The target is the YcgL domain-containing protein AMJ69_00900 from Pseudomonadota.

Target sequence: MDCVIYKSSRKADTYLFVQHEDDFSSVPEALLQALGKLELVMHLELTPQRTLAQADATQVSEQIRARGFYLQLPPAEPGQMPTH

Starting binder sequence: SKTVSRKEFNDLLEYVRIVFEEQAKLDEELRRLERKFLARYEHLKTVPLDENAVDFKETVLKLLAKAKTLKDYKRALSDILAIIRILFPPPPQ

Structure prediction before any mutation:
Amino acid sequence: MDCVIYKSSRKADTYLFVQHEDDFSSVPEALLQALGKLELVMHLELTPQRTLAQADATQVSEQIRARGFYLQLPPAEPGQMPTH
Amino acid sequence: SKTVSRKEFNDLLEYVRIVFEEQAKLDEELRRLERKFLARYEHLKTVPLDENAVDFKETVLKLLAKAKTLKDYKRALSDILAIIRILFPPPPQ
Repeated sequence: MDCVIYKSSRKADTYLFVQHEDDFSSVPEALLQALGKLELVMHLELTPQRTLAQADATQVSEQIRARGFYLQLPPAEPGQMPTH
Repeated sequence: SKTVSRKEFNDLLEYVRIVFEEQAKLDEELRRLERKFLARYEHLKTVPLDENAVDFKETVLKLLAKAKTLKDYKRALSDILAIIRILFPPPPQ
């Protein structure tokens, strides 16, 4: 599966994966507002063999097929409050 | 057929580091991004050279070839850091 990855302007280190460029129709409006302006970062092919920084590529593909998007949040640090 | 060697990948990281250093002299936001890149620099020199490394190389070279102004470099370097965070695990600790 091919996907398109966008960077959130409002939430640090937060990325939104969708199947097609500029297709946010399945993303909840409240989430789009929270993410702010989305800037295209890259296109990526999701194969079962691909390792991603924070996710299983198969799980990402399944979420995009099922919900229309996947959201990558920055990893939580122990004992720290979330920023922004 | 598509591969990248350790030398090619690490030379590319050094090229990105030099571009950061040059552009960050003029911009506070780029200094912040440079610190984030440098925090990963030594770890990135050891990441597996798989399809992520190939995609990183192809994308980074395209982004840097298109950049001409400070604004272009800020966008390109911001995108390069984002790609690192998408494709490569963070360093331990």

All structures, and all verdicts on whether a replacement helps, harms or spares binding, are computed rather than measured.

## Variant 1: Ile86→Gly

Ile86→Gly, in helix 4 of the binder, is predicted to be deleterious. Ile86 rests against the target's Ile5, Tyr15 and Met42 and shares a backbone hydrogen bond with its Ala53. With glycine, no reliable complex emerges. Removing the side chain probably leaves this hydrophobic patch uncovered, and may also loosen the helix. The starting design remains the parent sequence.

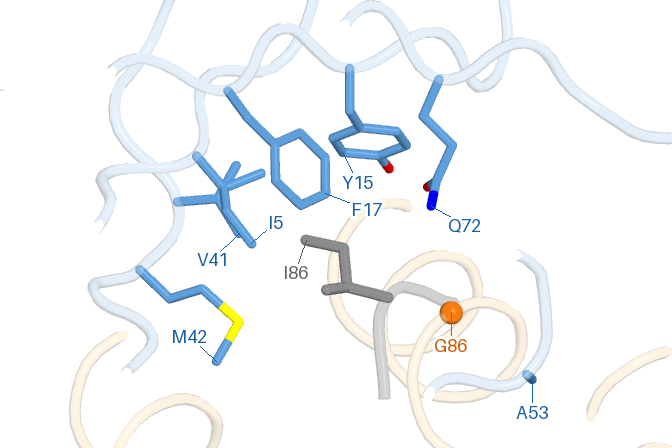
Ile86→Gly, with the old side chain in gray, the new residue in orange and target residues, including Ile5, Tyr15 and Met42, in blue. These views use one predicted model apiece and draw its polar contacts as dashes; some don't hold up in repeat predictions, and the text doesn't count them.

## Variant 2: Ile86→Leu

With Ile86→Leu, the design is about as likely to bind as the parent sequence, by the model. Leucine keeps the contacts with target Ile5, Tyr15 and Ala53 and reaches Phe17 instead of Met42, while binder Arg85 comes away from target Tyr15. The patch seems to accept either shape of medium-sized aliphatic side chain. Ile86 stays.

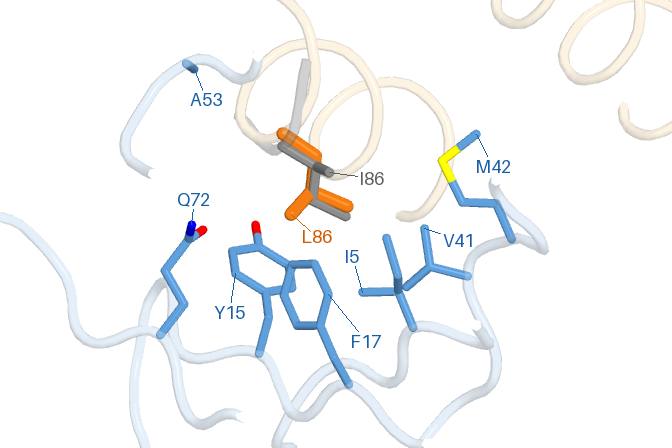
Ile86→Leu among target residues including Ile5, Tyr15, Phe17 and Met42.

## Variant 3: Phe88→Tyr

The prediction for Phe88→Tyr, in the loop after the binder's helix 4, is neutral. Either ring only grazes target Ala53, so the added hydroxyl apparently has little to engage. The replacement is not kept.

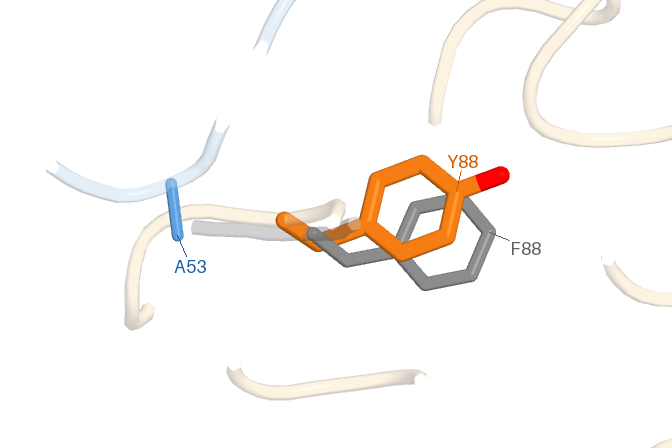
Phe88→Tyr beside target Ala53.

## Variant 4: Glu51→Arg and Phe88→Leu

Combining Glu51→Arg in helix 3 with Phe88→Leu makes the design less likely to bind, by the model. Binder Glu51 hydrogen-bonds to target Thr47 and lies along target Arg50 in a salt bridge, whereas binder Phe88 is peripheral. The variant cannot be placed with confidence. Repulsion between the new arginine and target Arg50 is plausible, though the leucine may contribute. Neither is kept.

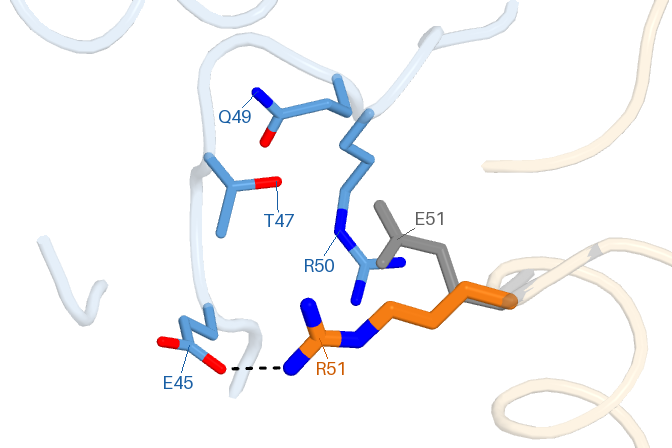
Glu51→Arg near target Glu45, Thr47, Gln49 and Arg50.

## Variant 5: Asp55→Gln and Leu87→Ile

Asp55→Gln in helix 3 and Leu87→Ile in helix 4 are together predicted to be deleterious. In the parent sequence, Asp55 forms a salt bridge with target Arg50 and Leu87 leans on target Leu44; the new arrangement is uncertain. Glutamine removes the charge and isoleucine moves a branch closer to the backbone, so either could be responsible. Both are dropped.

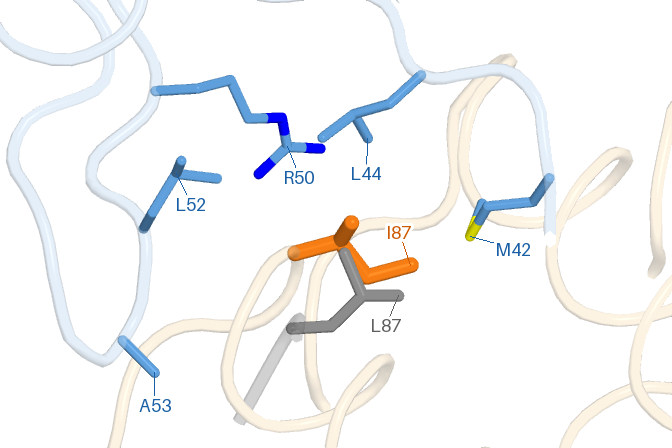
Leu87→Ile with target Met42, Leu44, Arg50, Leu52 and Ala53.

## Variant 6: Leu87→Trp

By the model, Leu87→Trp leaves the design less likely to bind. Leucine makes a nonpolar contact with target Leu44, while tryptophan yields no dependable binding geometry. The large, rigid ring may fit this spot poorly despite being hydrophobic. Leu87 is retained.

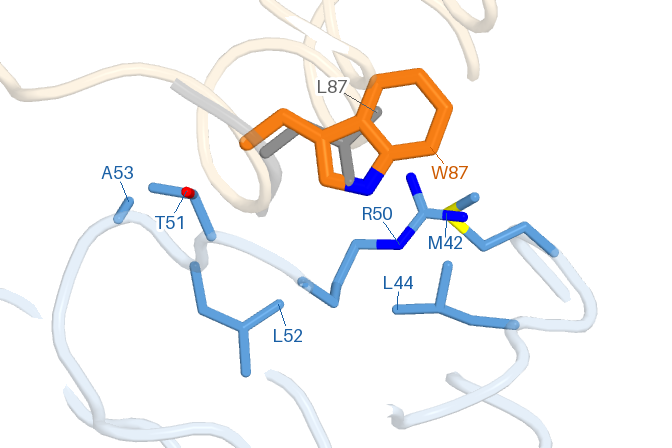
Leu87→Trp near target residues including Met42, Leu44 and Leu52.

## Variant 7: Asn52→Leu and Arg75→Lys

A deleterious effect is predicted for Asn52→Leu in helix 3 with Arg75→Lys in helix 4. Binder Asn52 hydrogen-bonds to the target's Arg50 and Thr51 backbone. Binder Arg75 forms a salt bridge with the target's Glu39 and a hydrogen bond to its Leu40 backbone. The new contacts cannot be assigned. Leucine's side chain cannot hydrogen-bond and lysine has less reach than arginine, so either might matter. The parent sequence stands.

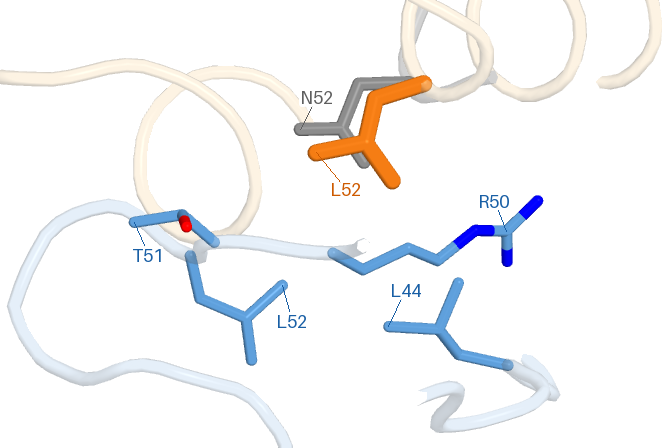
Asn52→Leu with target Leu44, Arg50, Thr51 and Leu52.

## Variant 8: Glu51→Gln and Ala82→Leu

The variant carrying Glu51→Gln and, in helix 4, Ala82→Leu is less likely to bind, by the model. Binder Ala82 sits against target Tyr15 and Val41, where leucine may lack room, and glutamine cannot keep the salt bridge to target Arg50. No trustworthy complex results, and the two effects cannot be separated. Neither replacement carries forward.

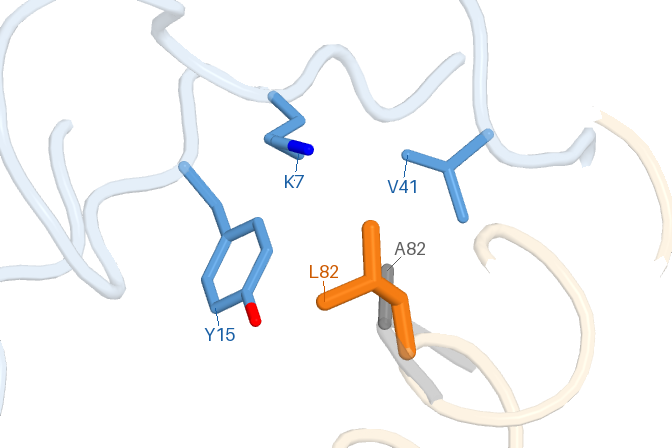
Ala82→Leu facing target Lys7, Tyr15 and Val41.

## Variant 9: Asp55→Gly

On its own, Asp55→Gly is predicted to be deleterious. It deletes the carboxylate that pairs with target Arg50, and the binder's placement becomes uncertain. The cost could come from the lost salt bridge, from glycine destabilizing helix 3, or from both. Asp55 stays.

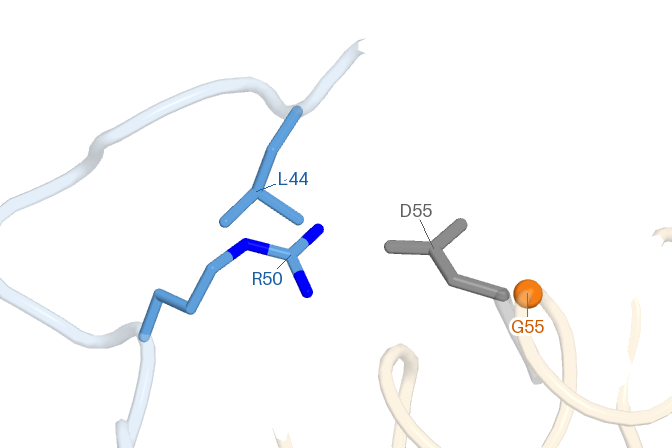
Asp55→Gly next to target Leu44 and Arg50.

## Variant 10: Glu14→Asp

Glu14→Asp, in the binder's helix 1, is predicted to be neutral. Neither residue makes lasting contact with the target, and the charge is preserved, which probably explains the lack of effect. The parent sequence is unchanged.

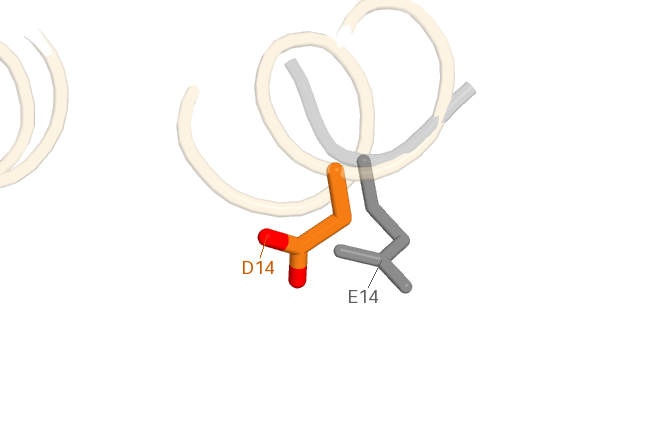
Glu14→Asp, with no target residue close enough to draw.

## Variant 11: Glu51→Val and Ile83→Leu

Pairing Glu51→Val with Ile83→Leu in helix 4 lowers the modelled likelihood of binding. Valine cannot reproduce glutamate's polar bonds to target Thr47 and Arg50, and leucine reshapes a side chain that lies over target Val41 and Met42. Without a credible structure for the variant, the cause remains open. Both are discarded.

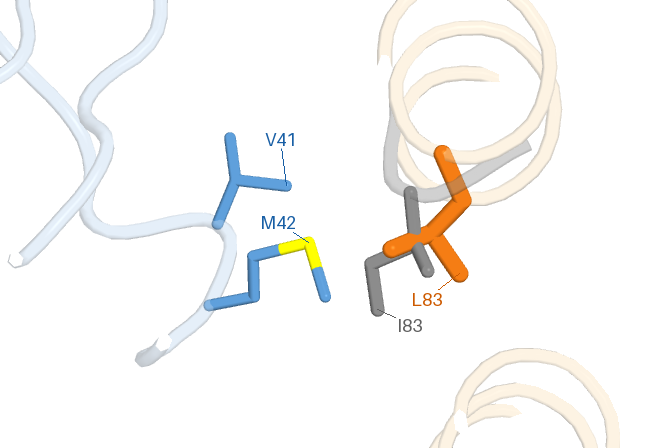
Ile83→Leu beside target Val41 and Met42.

## Variant 12: Asp79→Leu and Arg85→Lys

With Asp79→Leu and Arg85→Lys, both in helix 4, the design is far more likely to bind, by the model. Binder Asp79 holds a negative charge close to target Glu39; leucine instead nestles against the target's Glu39 and Val41. Lys85 does what Arg85 does, touching target Asp13 and Tyr15, forming a salt bridge with Asp13 and hydrogen-bonding through its backbone to target Gln72. Elsewhere, binder Pro89 gains contact with target Ala53, and binder Arg75 loses its hydrogen bond to the backbone of target Leu40.

Trading charge repulsion for nonpolar contact at position 79 is the likeliest explanation, although neither replacement is tested alone. This variant becomes the parent sequence.

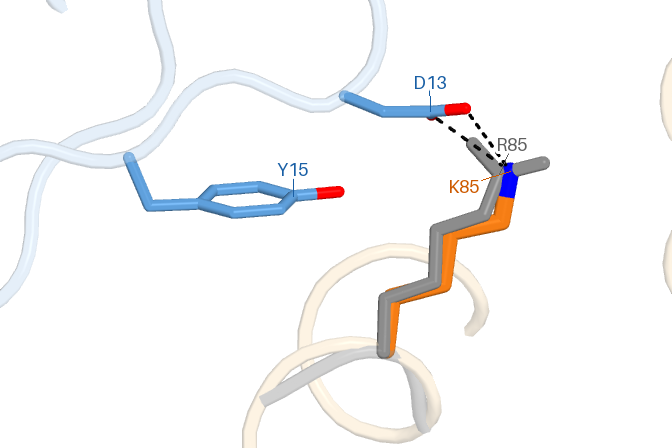
Arg85→Lys with target Asp13 and Tyr15.

## Variant 13: Ala82→Leu

Applied alone to the new parent sequence, Ala82→Leu is predicted to be strongly deleterious. Alanine meets the target's Tyr15 and Val41, whereas leucine meets its Lys7 and Val41. Neighboring contacts also disappear: binder Leu79 with target Glu39, binder Ile83 with target Val41, and the packing of binder Lys85 against target Asp13. The extra bulk seems to wedge helix 4 away from the target's strands. Ala82 is retained.

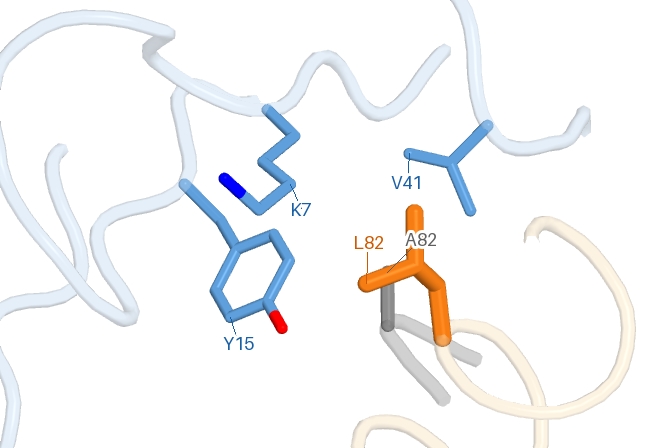
Ala82→Leu alongside target Lys7, Tyr15 and Val41.

## Variant 14: Tyr73→Lys

Tyr73→Lys, in helix 4, is predicted to be beneficial. Neither residue has a persistent contact with the target, and the interface changes only in that target Val41 touches binder Ile86 instead of Ile83. The contacts do not explain the gain. Lys73 joins Leu79 and Lys85 in the parent sequence.

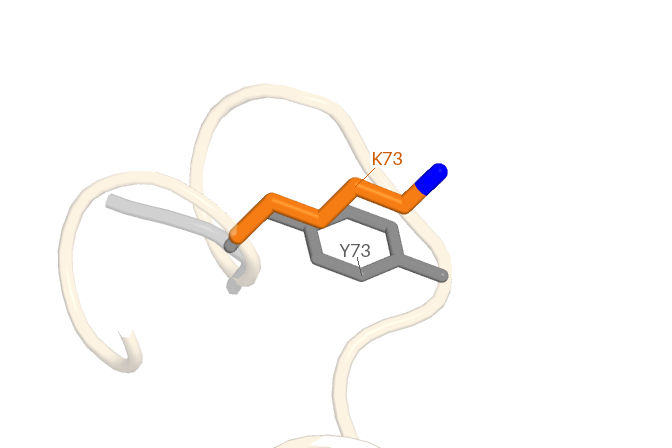
Tyr73→Lys, with no target residue near enough to show.

## Variant 15: Leu87→Trp and Gln93→Met

Leu87→Trp with Gln93→Met, at the binder's C-terminus, gives a design that is less likely to bind, by the model. Tryptophan reaches target Met42 as well as Leu44, and methionine finds target Pro78 where glutamine has no steady partner. Binder Lys36, Asp50 and Pro90 newly engage target Asp13, Thr51 and Pro75, respectively. However, binder Asp55, Leu79 and Pro89 lose their respective packing against target Leu44, Glu39 and Ala53.

The added contacts may reflect a shifted fit rather than a tighter one. Tryptophan is the likelier cause, given its predicted cost alone in variant 6. Neither replacement is kept.

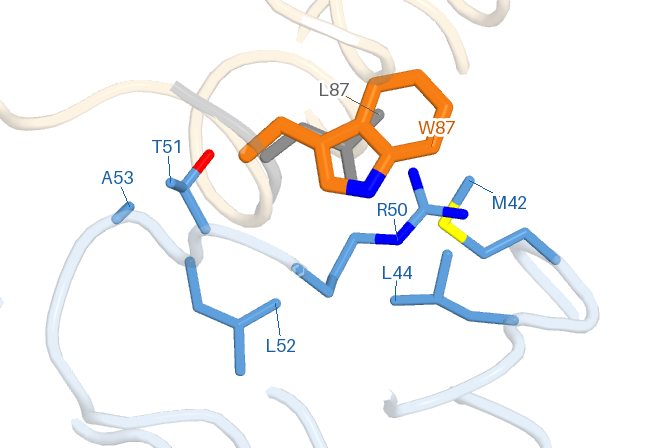
Leu87→Trp among target residues including Met42, Leu44, Thr51 and Ala53.

## Variant 16: Ile83→Leu and Leu87→Glu

The prediction for Ile83→Leu plus Leu87→Glu is strongly deleterious. In the parent sequence these positions cover target Met42 and Leu44, respectively; the variant has no well-defined place on the target. Pressing a carboxylate against nonpolar surface is probably costly, though Ile83→Leu, also present in variant 11, may share the blame. Both are dropped.

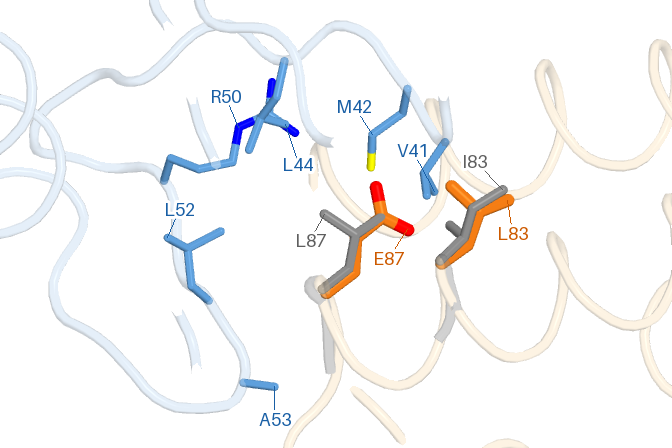
Leu87→Glu and Ile83→Leu near target residues including Val41, Met42 and Leu44.

## Variant 17: Ile86→Tyr and Leu87→Asn

Together, Ile86→Tyr and Leu87→Asn make the design far less likely to bind, by the model. Ile86 of the parent sequence fits against target Ile5, Tyr15 and Val41, and its Leu87 against target Leu44. No convincing complex forms after the change. Tyrosine may be too bulky and asparagine too polar for these hydrophobic sites. The parent sequence stands.

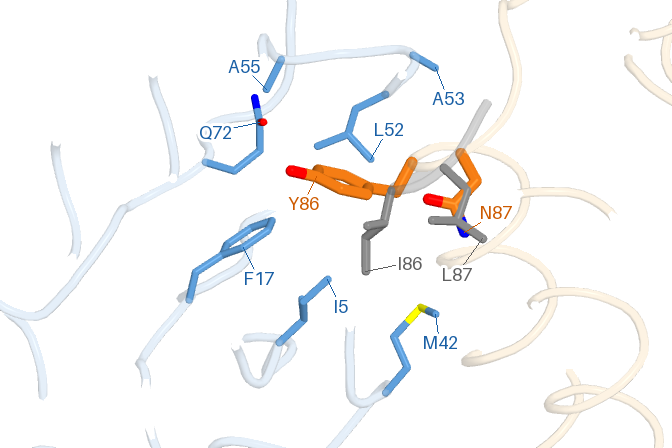
Ile86→Tyr and Leu87→Asn with target residues including Ile5, Phe17, Met42 and Ala53.

## Variant 18: Glu51→Met and Leu79→Val

Glu51→Met combined with Leu79→Val is predicted to be neutral. Valine keeps leucine's contacts with target Glu39 and Val41. Methionine gives up the hydrogen bond to target Thr47 and the salt bridge to target Arg50, which it merely brushes. Those polar bonds therefore appear dispensable in this background, unless valine offsets their loss. Neither replacement is adopted.

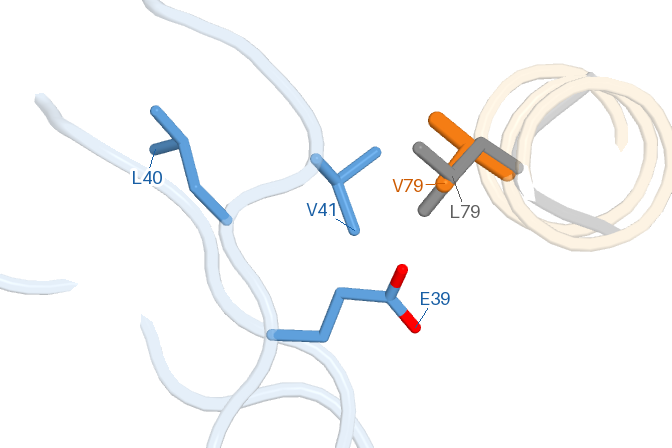
Leu79→Val beside target Glu39, Leu40 and Val41.

## The final design

The best design is variant 14, which carries Tyr73→Lys, Asp79→Leu and Arg85→Lys. By the model, it is far more likely to bind than the starting design, and its interface is predicted with confidence.

Final binder sequence: SKTVSRKEFNDLLEYVRIVFEEQAKLDEELRRLERKFLARYEHLKTVPLDENAVDFKETVLKLLAKAKTLKDKKRALSLILAIIKILFPPPPQ

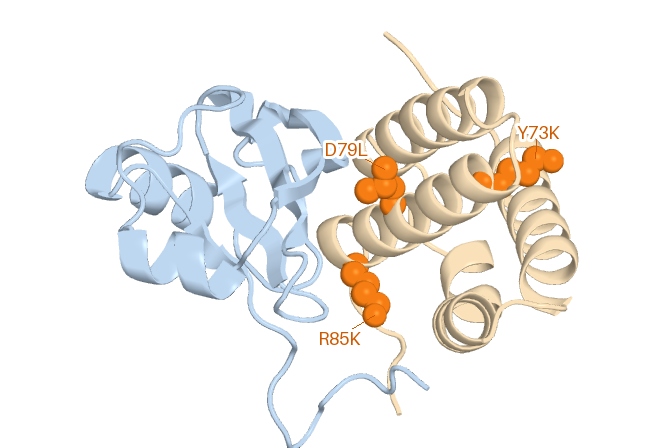
The whole final complex, with the target in pale blue, the binder in pale orange and side chains that differ from the start as orange spheres.

## What the target wants

The predictions favor an aliphatic face on binder helix 4, laid across the target's strands at Ile5, Tyr15, Val41, Met42 and Leu44. On that face, position 79 suits leucine or apparently valine, and position 82 a side chain as small as alanine. Position 86 takes isoleucine or leucine, and position 87 does best with leucine. Isoleucine is the safer choice at 83, although its alternative is tested only in pairs.

Around this core, the predictions favor complementary polar groups: binder Arg75 opposite target Glu39, lysine or arginine at binder position 85 opposite target Asp13, and binder Asn52 and Asp55 at the target's Arg50 loop. Of these, only Asp55 is probed alone. Binder Glu51 also engages that loop but seems replaceable. Lysine is preferred to tyrosine at binder position 73, for reasons the contacts do not reveal.

The predictions argue against glycine at binder positions 55 and 86 and against added bulk at 82 and 87. With less certainty, because the evidence comes from paired replacements, they also disfavor an acid at 79, arginine at 51, tyrosine at 86 and a polar or charged side chain at 87.